The target was Arabidopsis thaliana vacuolar protein sorting-associated protein 28 homolog 1 (VPS28-1): MEVKLWNDKREREMYENFAELYAIIKATEKLEKAYIRDLISPSEYETECQKLIVHFKTLSASLKDMVPNIERFAETYKMDCSAAVYRLVTSGVPATVEHRAAASASTSSSASVVAECVQNFITSMDSLKLNMVAVDQVYPLLSDLSASLNKLSILPPDFEGKIKMKEWLLRLSKMGASDELTEQQARQLHFDLESSYNSFMAALPNAGN

The starting binder was an antibody Fv: VH: QVQLVQSGAEVKKPGASVKVSCKASGYTFTTYGINWVRQAPGQGLEWMGWISAYEGYTDYAQKVQGRVTMTADTSTSTAYMDLRSLRSDDTAVYYCARDRGWLPYYGMDVWGQGTTVTVSS VL: DIVMTQTPLSLSVTPGQPASISCKSSQSLLHRDGYTYLYWYLQKPGQPPQLLIYKVSNRFSGVPDRFSGSGSGTDFTLKISRVEAEDVGIYYCMQSIKLPLTFGQGTKVEIK

Here is the predicted structure of the unmutated complex.
Amino acid sequence: MEVKLWNDKREREMYENFAELYAIIKATEKLEKAYIRDLISPSEYETECQKLIVHFKTLSASLKDMVPNIERFAETYKMDCSAAVYRLVTSGVPATVEHRAAASASTSSSASVVAECVQNFITSMDSLKLNMVAVDQVYPLLSDLSASLNKLSILPPDFEGKIKMKEWLLRLSKMGASDELTEQQARQLHFDLESSYNSFMAALPNAGN
Amino acid sequence: QVQLVQSGAEVKKPGASVKVSCKASGYTFTTYGINWVRQAPGQGLEWMGWISAYEGYTDYAQKVQGRVTMTADTSTSTAYMDLRSLRSDDTAVYYCARDRGWLPYYGMDVWGQGTTVTVSS
Amino acid sequence: DIVMTQTPLSLSVTPGQPASISCKSSQSLLHRDGYTYLYWYLQKPGQPPQLLIYKVSNRFSGVPDRFSGSGSGTDFTLKISRVEAEDVGIYYCMQSIKLPLTFGQGTKVEIK
Repeated sequence: MEVKLWNDKREREMYENFAELYAIIKATEKLEKAYIRDLISPSEYETECQKLIVHFKTLSASLKDMVPNIERFAETYKMDCSAAVYRLVTSGVPATVEHRAAASASTSSSASVVAECVQNFITSMDSLKLNMVAVDQVYPLLSDLSASLNKLSILPPDFEGKIKMKEWLLRLSKMGASDELTEQQARQLHFDLESSYNSFMAALPNAGN
Repeated sequence: QVQLVQSGAEVKKPGASVKVSCKASGYTFTTYGINWVRQAPGQGLEWMGWISAYEGYTDYAQKVQGRVTMTADTSTSTAYMDLRSLRSDDTAVYYCARDRGWLPYYGMDVWGQGTTVTVSS
Repeated sequence: DIVMTQTPLSLSVTPGQPASISCKSSQSLLHRDGYTYLYWYLQKPGQPPQLLIYKVSNRFSGVPDRFSGSGSGTDFTLKISRVEAEDVGIYYCMQSIKLPLTFGQGTKVEIK
């Protein structure tokens, strides 16, 4: 009985995840093409692209053992979605955000670290908007964010984002993995992430051509 | 125990069809791809195609394109290969083999025992 | 289609001695995802093939450590450090960088 029910539930979940992966890649490709063709405003594009990236990250993590290579998934199903694959797998942030990050970085490999930081900020904020509030969902996101901020040497050691994320990581480390943030905690974390993100963007050099 | 059990040997005339079954057990059938590989007497291995057990998407080798249909029945955890318009050079042992992942790229870790198909006039 | 060429096609080995099988592909098996899609199988007499090595050098579960794979790009090698009687059979390399999946011609290993 329990083994039968477990197998049915697991099988259904994998089915839904694979179908959703296909849909997210297709939707992202269409959105990227619409943005390139000026059929959608930059702000509308950025909002929708962020939603797709967050869903993609959650989904690809759950499928990692069976579909370790998203590029190979797209190749096999002949999806012709190179812009989506770049956006979701390589960049991890909307094109608008990527352009701001690139314009703010010096010419070296530091551009990739800035992009990583931006990706981690946006993923964390949007995950909270989607009610991902369990400790085992939130802790890895903030850990990745904290690690990426520490790689970026132009930020001072006392940068607001580094301090706030360390405090949250310490708080979460004292909770159980399946414990959830309260609504008050989730709102405060969202505020701290947004405040830190604005400070991060302000700390980057202004864009020159 | 992860296992693929194939249907028994077949003897056919040229022009006939054969349908080989491959019943899976001991794992979640829909999460792994199934490859079909054949081996003519005294010859090497030849990939015929792959099916995603989950949604039935297929890719066939060009040599058999148009003559082969691969299907999967998730309710019985059974994959099928239907090869039509048989010729004498279709005489072979036919294997089903599970891929280590959903897609056909990660190695075939479980093989059926093989089904001998003999095509003779 | 990617052509896989094995050498030698036949190998007669004294028990306890090493054996080495070469496999060359007509195109690089390195994908842009960073993985190299090369596999080794053994088909013992009267049996279906069995997976030995996945992604160039990783031994599959239950495969003895006397088997090792190496190589990159288009050139790959399977080594058996000490051939035993149970290692008799036909060894195949296979690529999965592109469909159709293609195998080498096979290398028959015998004990002399």

The site examined here was mostly helical. It combined hydrophobic residues (Met14, Tyr15, Phe18, Met66, Phe73, Tyr77) with charged ones (Glu11, Asp65, Glu71, Arg72, Glu75, Lys78).

Binder residues carry H: for the heavy chain or L: for the light chain, numbered sequentially along each; target residues have no prefix. All structures and binding outcomes were computed, and none was measured.

## Round 1

Tryptophan in place of H:Ser52 and leucine in place of H:Trp102 left predicted binding unchanged and poor. Neither this variant nor the start had a reliable pose, and the start remained the working design.

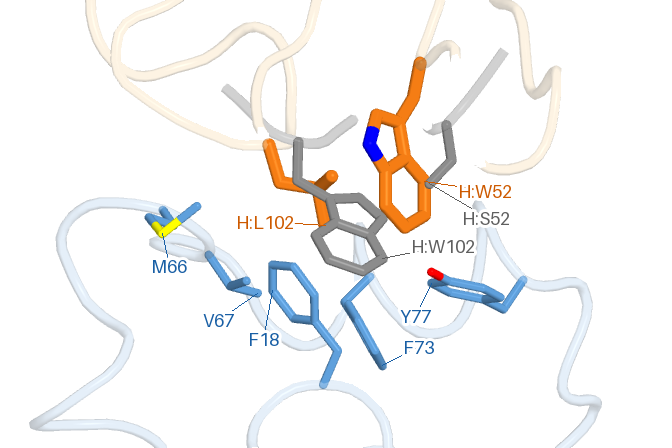
Tryptophan at H:52 and leucine at H:102 with target Phe18, Met66 and Tyr77, showing old side chains in gray, new in orange and the target in blue. The close-ups each come from a single predicted structure, whose polar contacts are dashed; the text counts only contacts that most of the models share.

## Round 2

Glutamate in place of L:His31 was predicted to be neutral. An added negative charge in CDR-L1 left the binder's placement unresolved and was not kept.

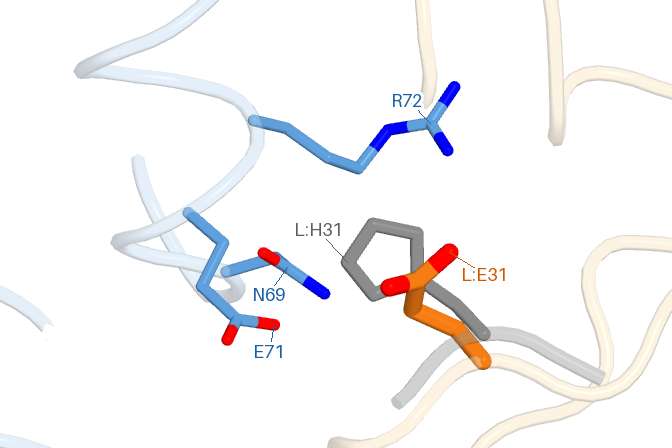
Glutamate at L:31 with target Asn69, Glu71 and Arg72.

## Round 3

Lysine in place of L:Tyr35 and glutamate in place of L:Lys55 ranked higher, and both entered the working design. They redistributed charge across CDR-L1 and CDR-L2, but the pose stayed uncertain, so no contact explained the gain.

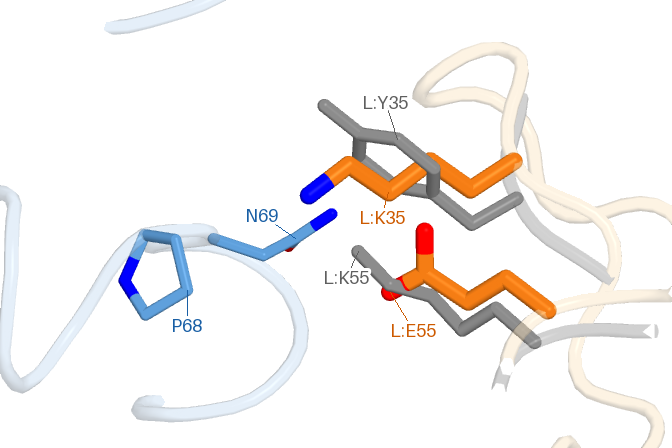
Lysine at L:35 and glutamate at L:55 with target Pro68 and Asn69.

## Round 4

Leucine in place of H:Thr31, phenylalanine in place of H:Tyr54 and tyrosine in place of L:Ser96 reduced predicted binding. This more hydrophobic set gave no interpretable pose and was dropped.

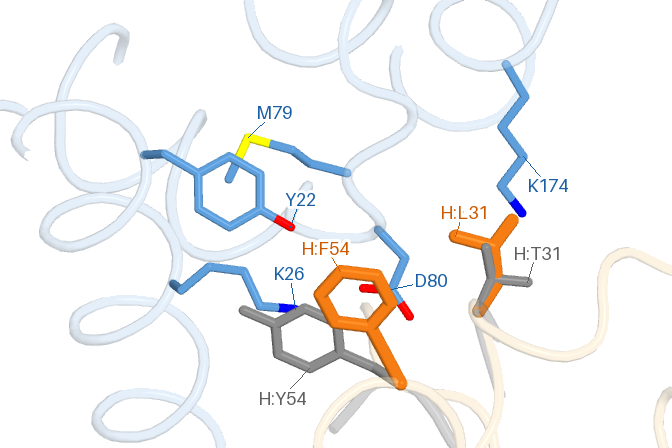
Leucine at H:31 and phenylalanine at H:54 with target Tyr22, Lys26 and Met79.

## Round 5

Alanine in place of H:Gly33, serine in place of L:Arg32 and phenylalanine in place of L:Leu101 scored below the working design. With three loops altered and no dependable pose, the cause remained open.

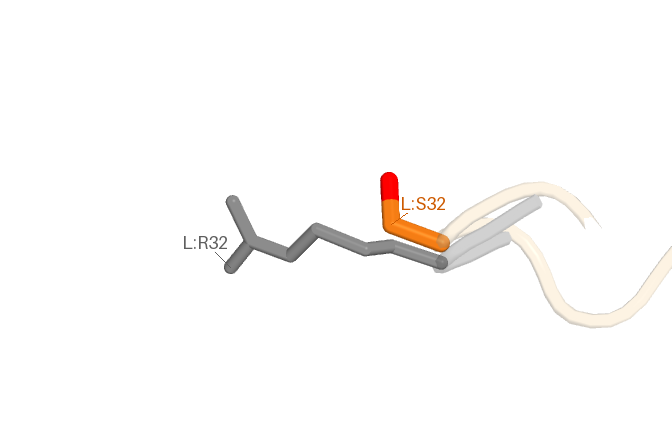
Serine at L:32, with no target residue close enough to draw.

## Round 6

Leucine in place of H:Thr31 and serine in place of L:Arg32 brought a predicted loss and were discarded. Placement was again too uncertain to suggest why.

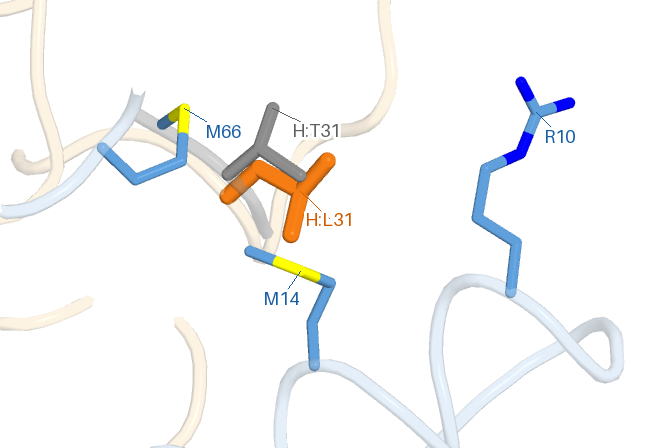
Leucine at H:31 with target Arg10, Met14 and Met66.

## Round 7

Arginine in place of H:Thr31, phenylalanine in place of H:Trp102 and serine in place of L:Arg32 improved predicted binding, and all were carried forward. A credible pose emerged: H:Arg31 in CDR-H1 lay against Met14, H:Phe102 in CDR-H3 met Phe18 and Met66, and L:Ser32 in CDR-L1 hydrogen-bonded to Glu71.

A phenyl ring may have fitted that hydrophobic patch better than the bulkier indole, but no substitution was isolated. L:Ser32 had also appeared in two losing combinations, so it did not guarantee a gain.

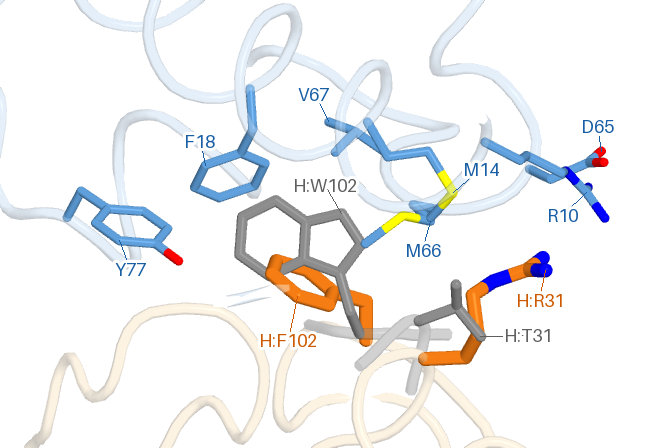
Arginine at H:31 and phenylalanine at H:102 with target Met14, Phe18 and Met66.

## Round 8

Asparagine in place of H:Glu55 was predicted to be deleterious. The CDR-H2 glutamate had rested against Phe18 and Tyr77 and hydrogen-bonded to Tyr77; asparagine kept only the bond. Glutamate was retained, its extra length probably supplying useful packing, although its charge may also have mattered.

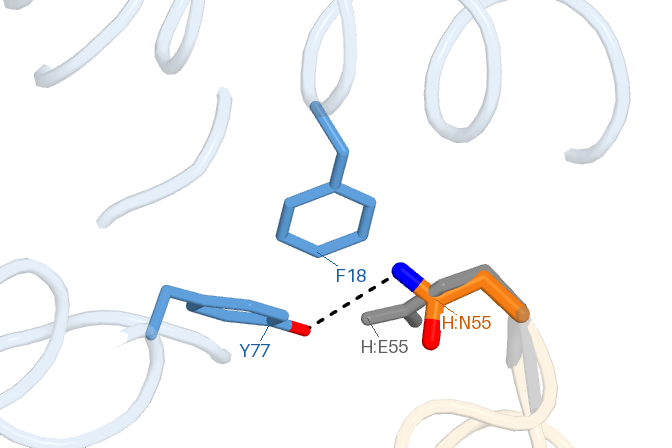
Asparagine at H:55 with target Phe18 and Tyr77.

## Round 9

Lysine in place of H:Thr30, leucine in place of H:Tyr54 and lysine in place of H:Gly101 caused a large predicted loss and were rejected. The binder no longer had a settled pose.

Previously, H:Thr30 had grazed Glu11 and Tyr15, H:Tyr54 had covered Met14, Tyr15 and Phe18, and H:Gly101 had made no lasting contact. Glycine can nevertheless shape a loop, because it permits backbone angles that other residues disfavor.

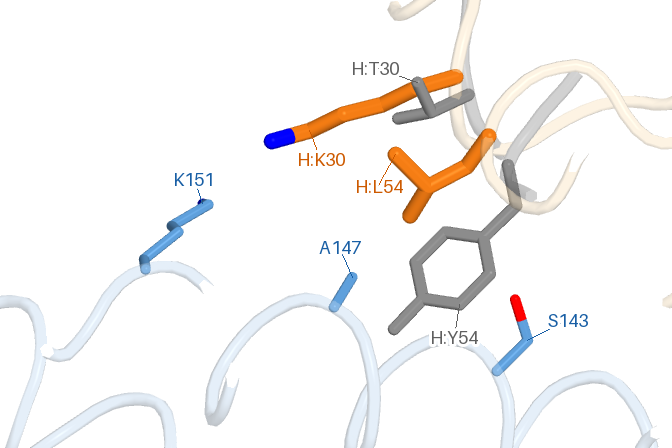
Lysine at H:30 and leucine at H:54 with target Ser143, Ala147 and Lys151.

## Round 10

Threonine in place of H:Arg31 and asparagine in place of H:Glu55 ranked lower and were not kept. The pose, including their contacts with Met14, Phe18 and Tyr77, became uncertain. Since asparagine alone had preserved a pose, H:Arg31 probably helped hold the binder in position.

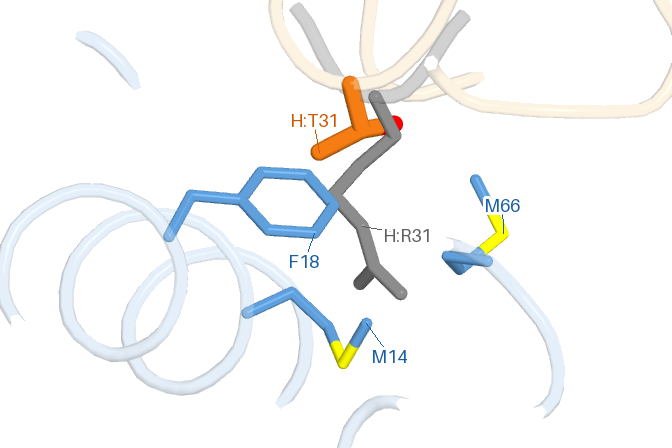
Threonine at H:31 with target Met14, Phe18 and Met66.

## Round 11

Lysine in place of H:Thr30 and isoleucine in place of H:Tyr54 produced a predicted gain and joined the working design. Where threonine had only brushed the target, lysine reached Glu11 and Met14 and formed a salt bridge with Glu11.

Isoleucine kept tyrosine's packing against Met14, Tyr15 and Phe18 but gave up its hydrogen bonds to the Met14 and Tyr15 backbone. Nearby, H:Glu55 traded contact with Phe18 for Tyr15. The new charge pair plausibly helped offset the lost bonds.

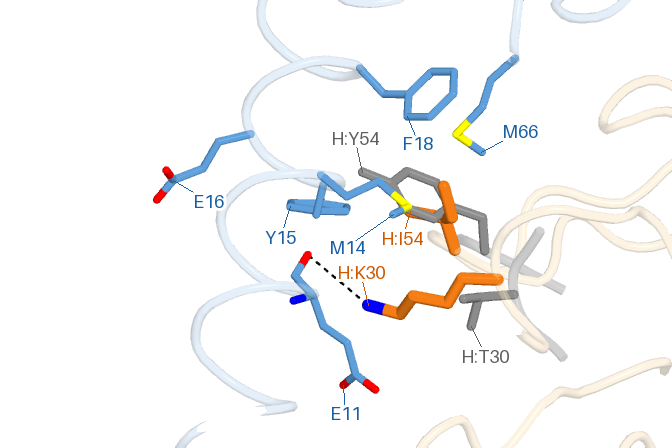
Lysine at H:30 and isoleucine at H:54 with target Glu11, Met14, Tyr15 and Phe18.

## Round 12

Histidine in place of H:Tyr32 and leucine in place of H:Ile54 scored above the working design, and both were adopted. Neither residue at H:32 engaged the target steadily. Leucine touched the same residues as isoleucine, while H:Glu55 regained Phe18. Branching farther from the backbone may have eased the fit.

H:Lys30 and H:Leu54 were now both accepted, which made lysine at H:101 the likeliest cause of the round 9 loss.

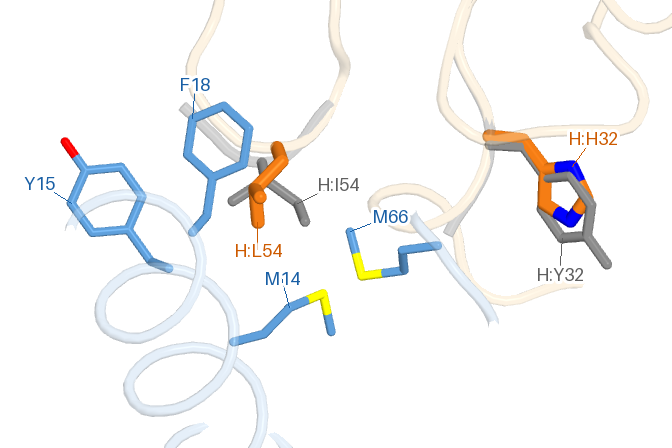
Histidine at H:32 and leucine at H:54 with target Met14, Tyr15 and Phe18.

## Round 13

With tyrosine in place of H:Arg31, tyrosine in place of L:Ile97 and aspartate in place of L:Lys98, predicted binding was reduced, and the working design stood. H:Tyr31 kept arginine's contact with Met66 but lost Met14, as did H:Leu54. H:Lys30 exchanged its Glu11 salt bridge for a hydrogen bond to the Leu5 backbone.

In CDR-L3, the backbone hydrogen bond between L:97 and Arg72 survived, and L:98 still lacked a steady partner. The loss therefore seemed to arise around Glu11 and Met14.

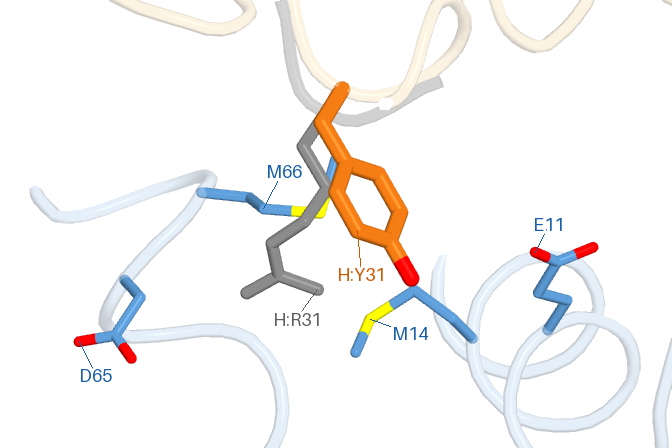
Tyrosine at H:31 with target Glu11, Met14 and Met66.

## Round 14

Tyrosine in place of H:His32 and tyrosine in place of H:Val110 left predicted binding about unchanged and were not adopted. Neither position held a stable target contact before or after. H:Arg31 gained a hydrogen bond to the Asp65 backbone, while L:His31 lost its Glu71 packing and Glu75 hydrogen bond, perhaps an even trade. The result hinted, without proof, that leucine had mattered more than histidine in round 12.

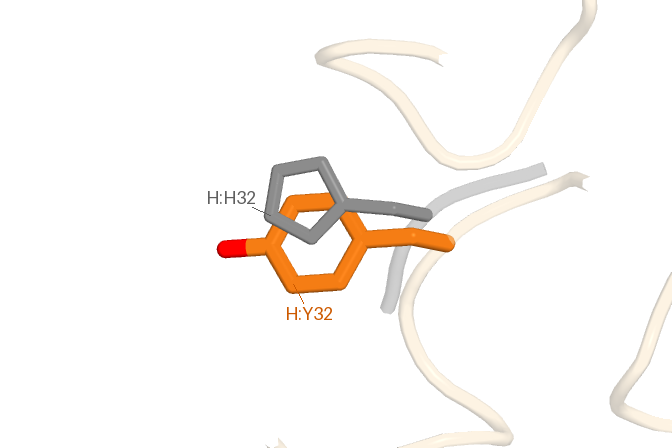
Tyrosine at H:32, with no target residue within drawing range.

## The final design and the site's preferences

The best design came from round 12: VH: QVQLVQSGAEVKKPGASVKVSCKASGYTFKRHGINWVRQAPGQGLEWMGWISALEGYTDYAQKVQGRVTMTADTSTSTAYMDLRSLRSDDTAVYYCARDRGFLPYYGMDVWGQGTTVTVSS VL: DIVMTQTPLSLSVTPGQPASISCKSSQSLLHSDGKTYLYWYLQKPGQPPQLLIYEVSNRFSGVPDRFSGSGSGTDFTLKISRVEAEDVGIYYCMQSIKLPLTFGQGTKVEIK

It ranked far higher than the start, with moderate confidence in its predicted interface. It carried H:Lys30, H:Arg31, H:His32, H:Leu54, H:Phe102, L:Ser32, L:Lys35 and L:Glu55.

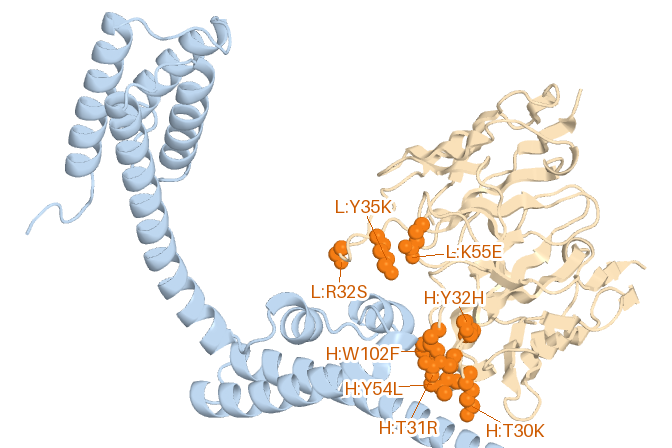
The final complex, with the target pale blue, the binder pale orange and side chains differing from the start as orange spheres.

The predictions favored hydrophobic side chains at the center: leucine at H:54 against Met14, Tyr15 and Phe18, and phenylalanine at H:102 against Phe18 and Met66. Around these they favored long charged side chains that also packed: lysine at H:30 for Glu11, arginine at H:31 for both methionines, and glutamate at H:55 for Phe18 and Tyr77.

Polar L:His31 and L:Ser32 supplied hydrogen bonds to Glu75 and Glu71. H:Leu103 and H:Tyr105 covered Arg72 and Thr76, and H:Asp59 paired with Lys78, though these three were never varied.

The predictions argued most directly against asparagine at H:55. On evidence from combined substitutions, they also disfavored lysine at H:101 and threonine, leucine or tyrosine at H:31.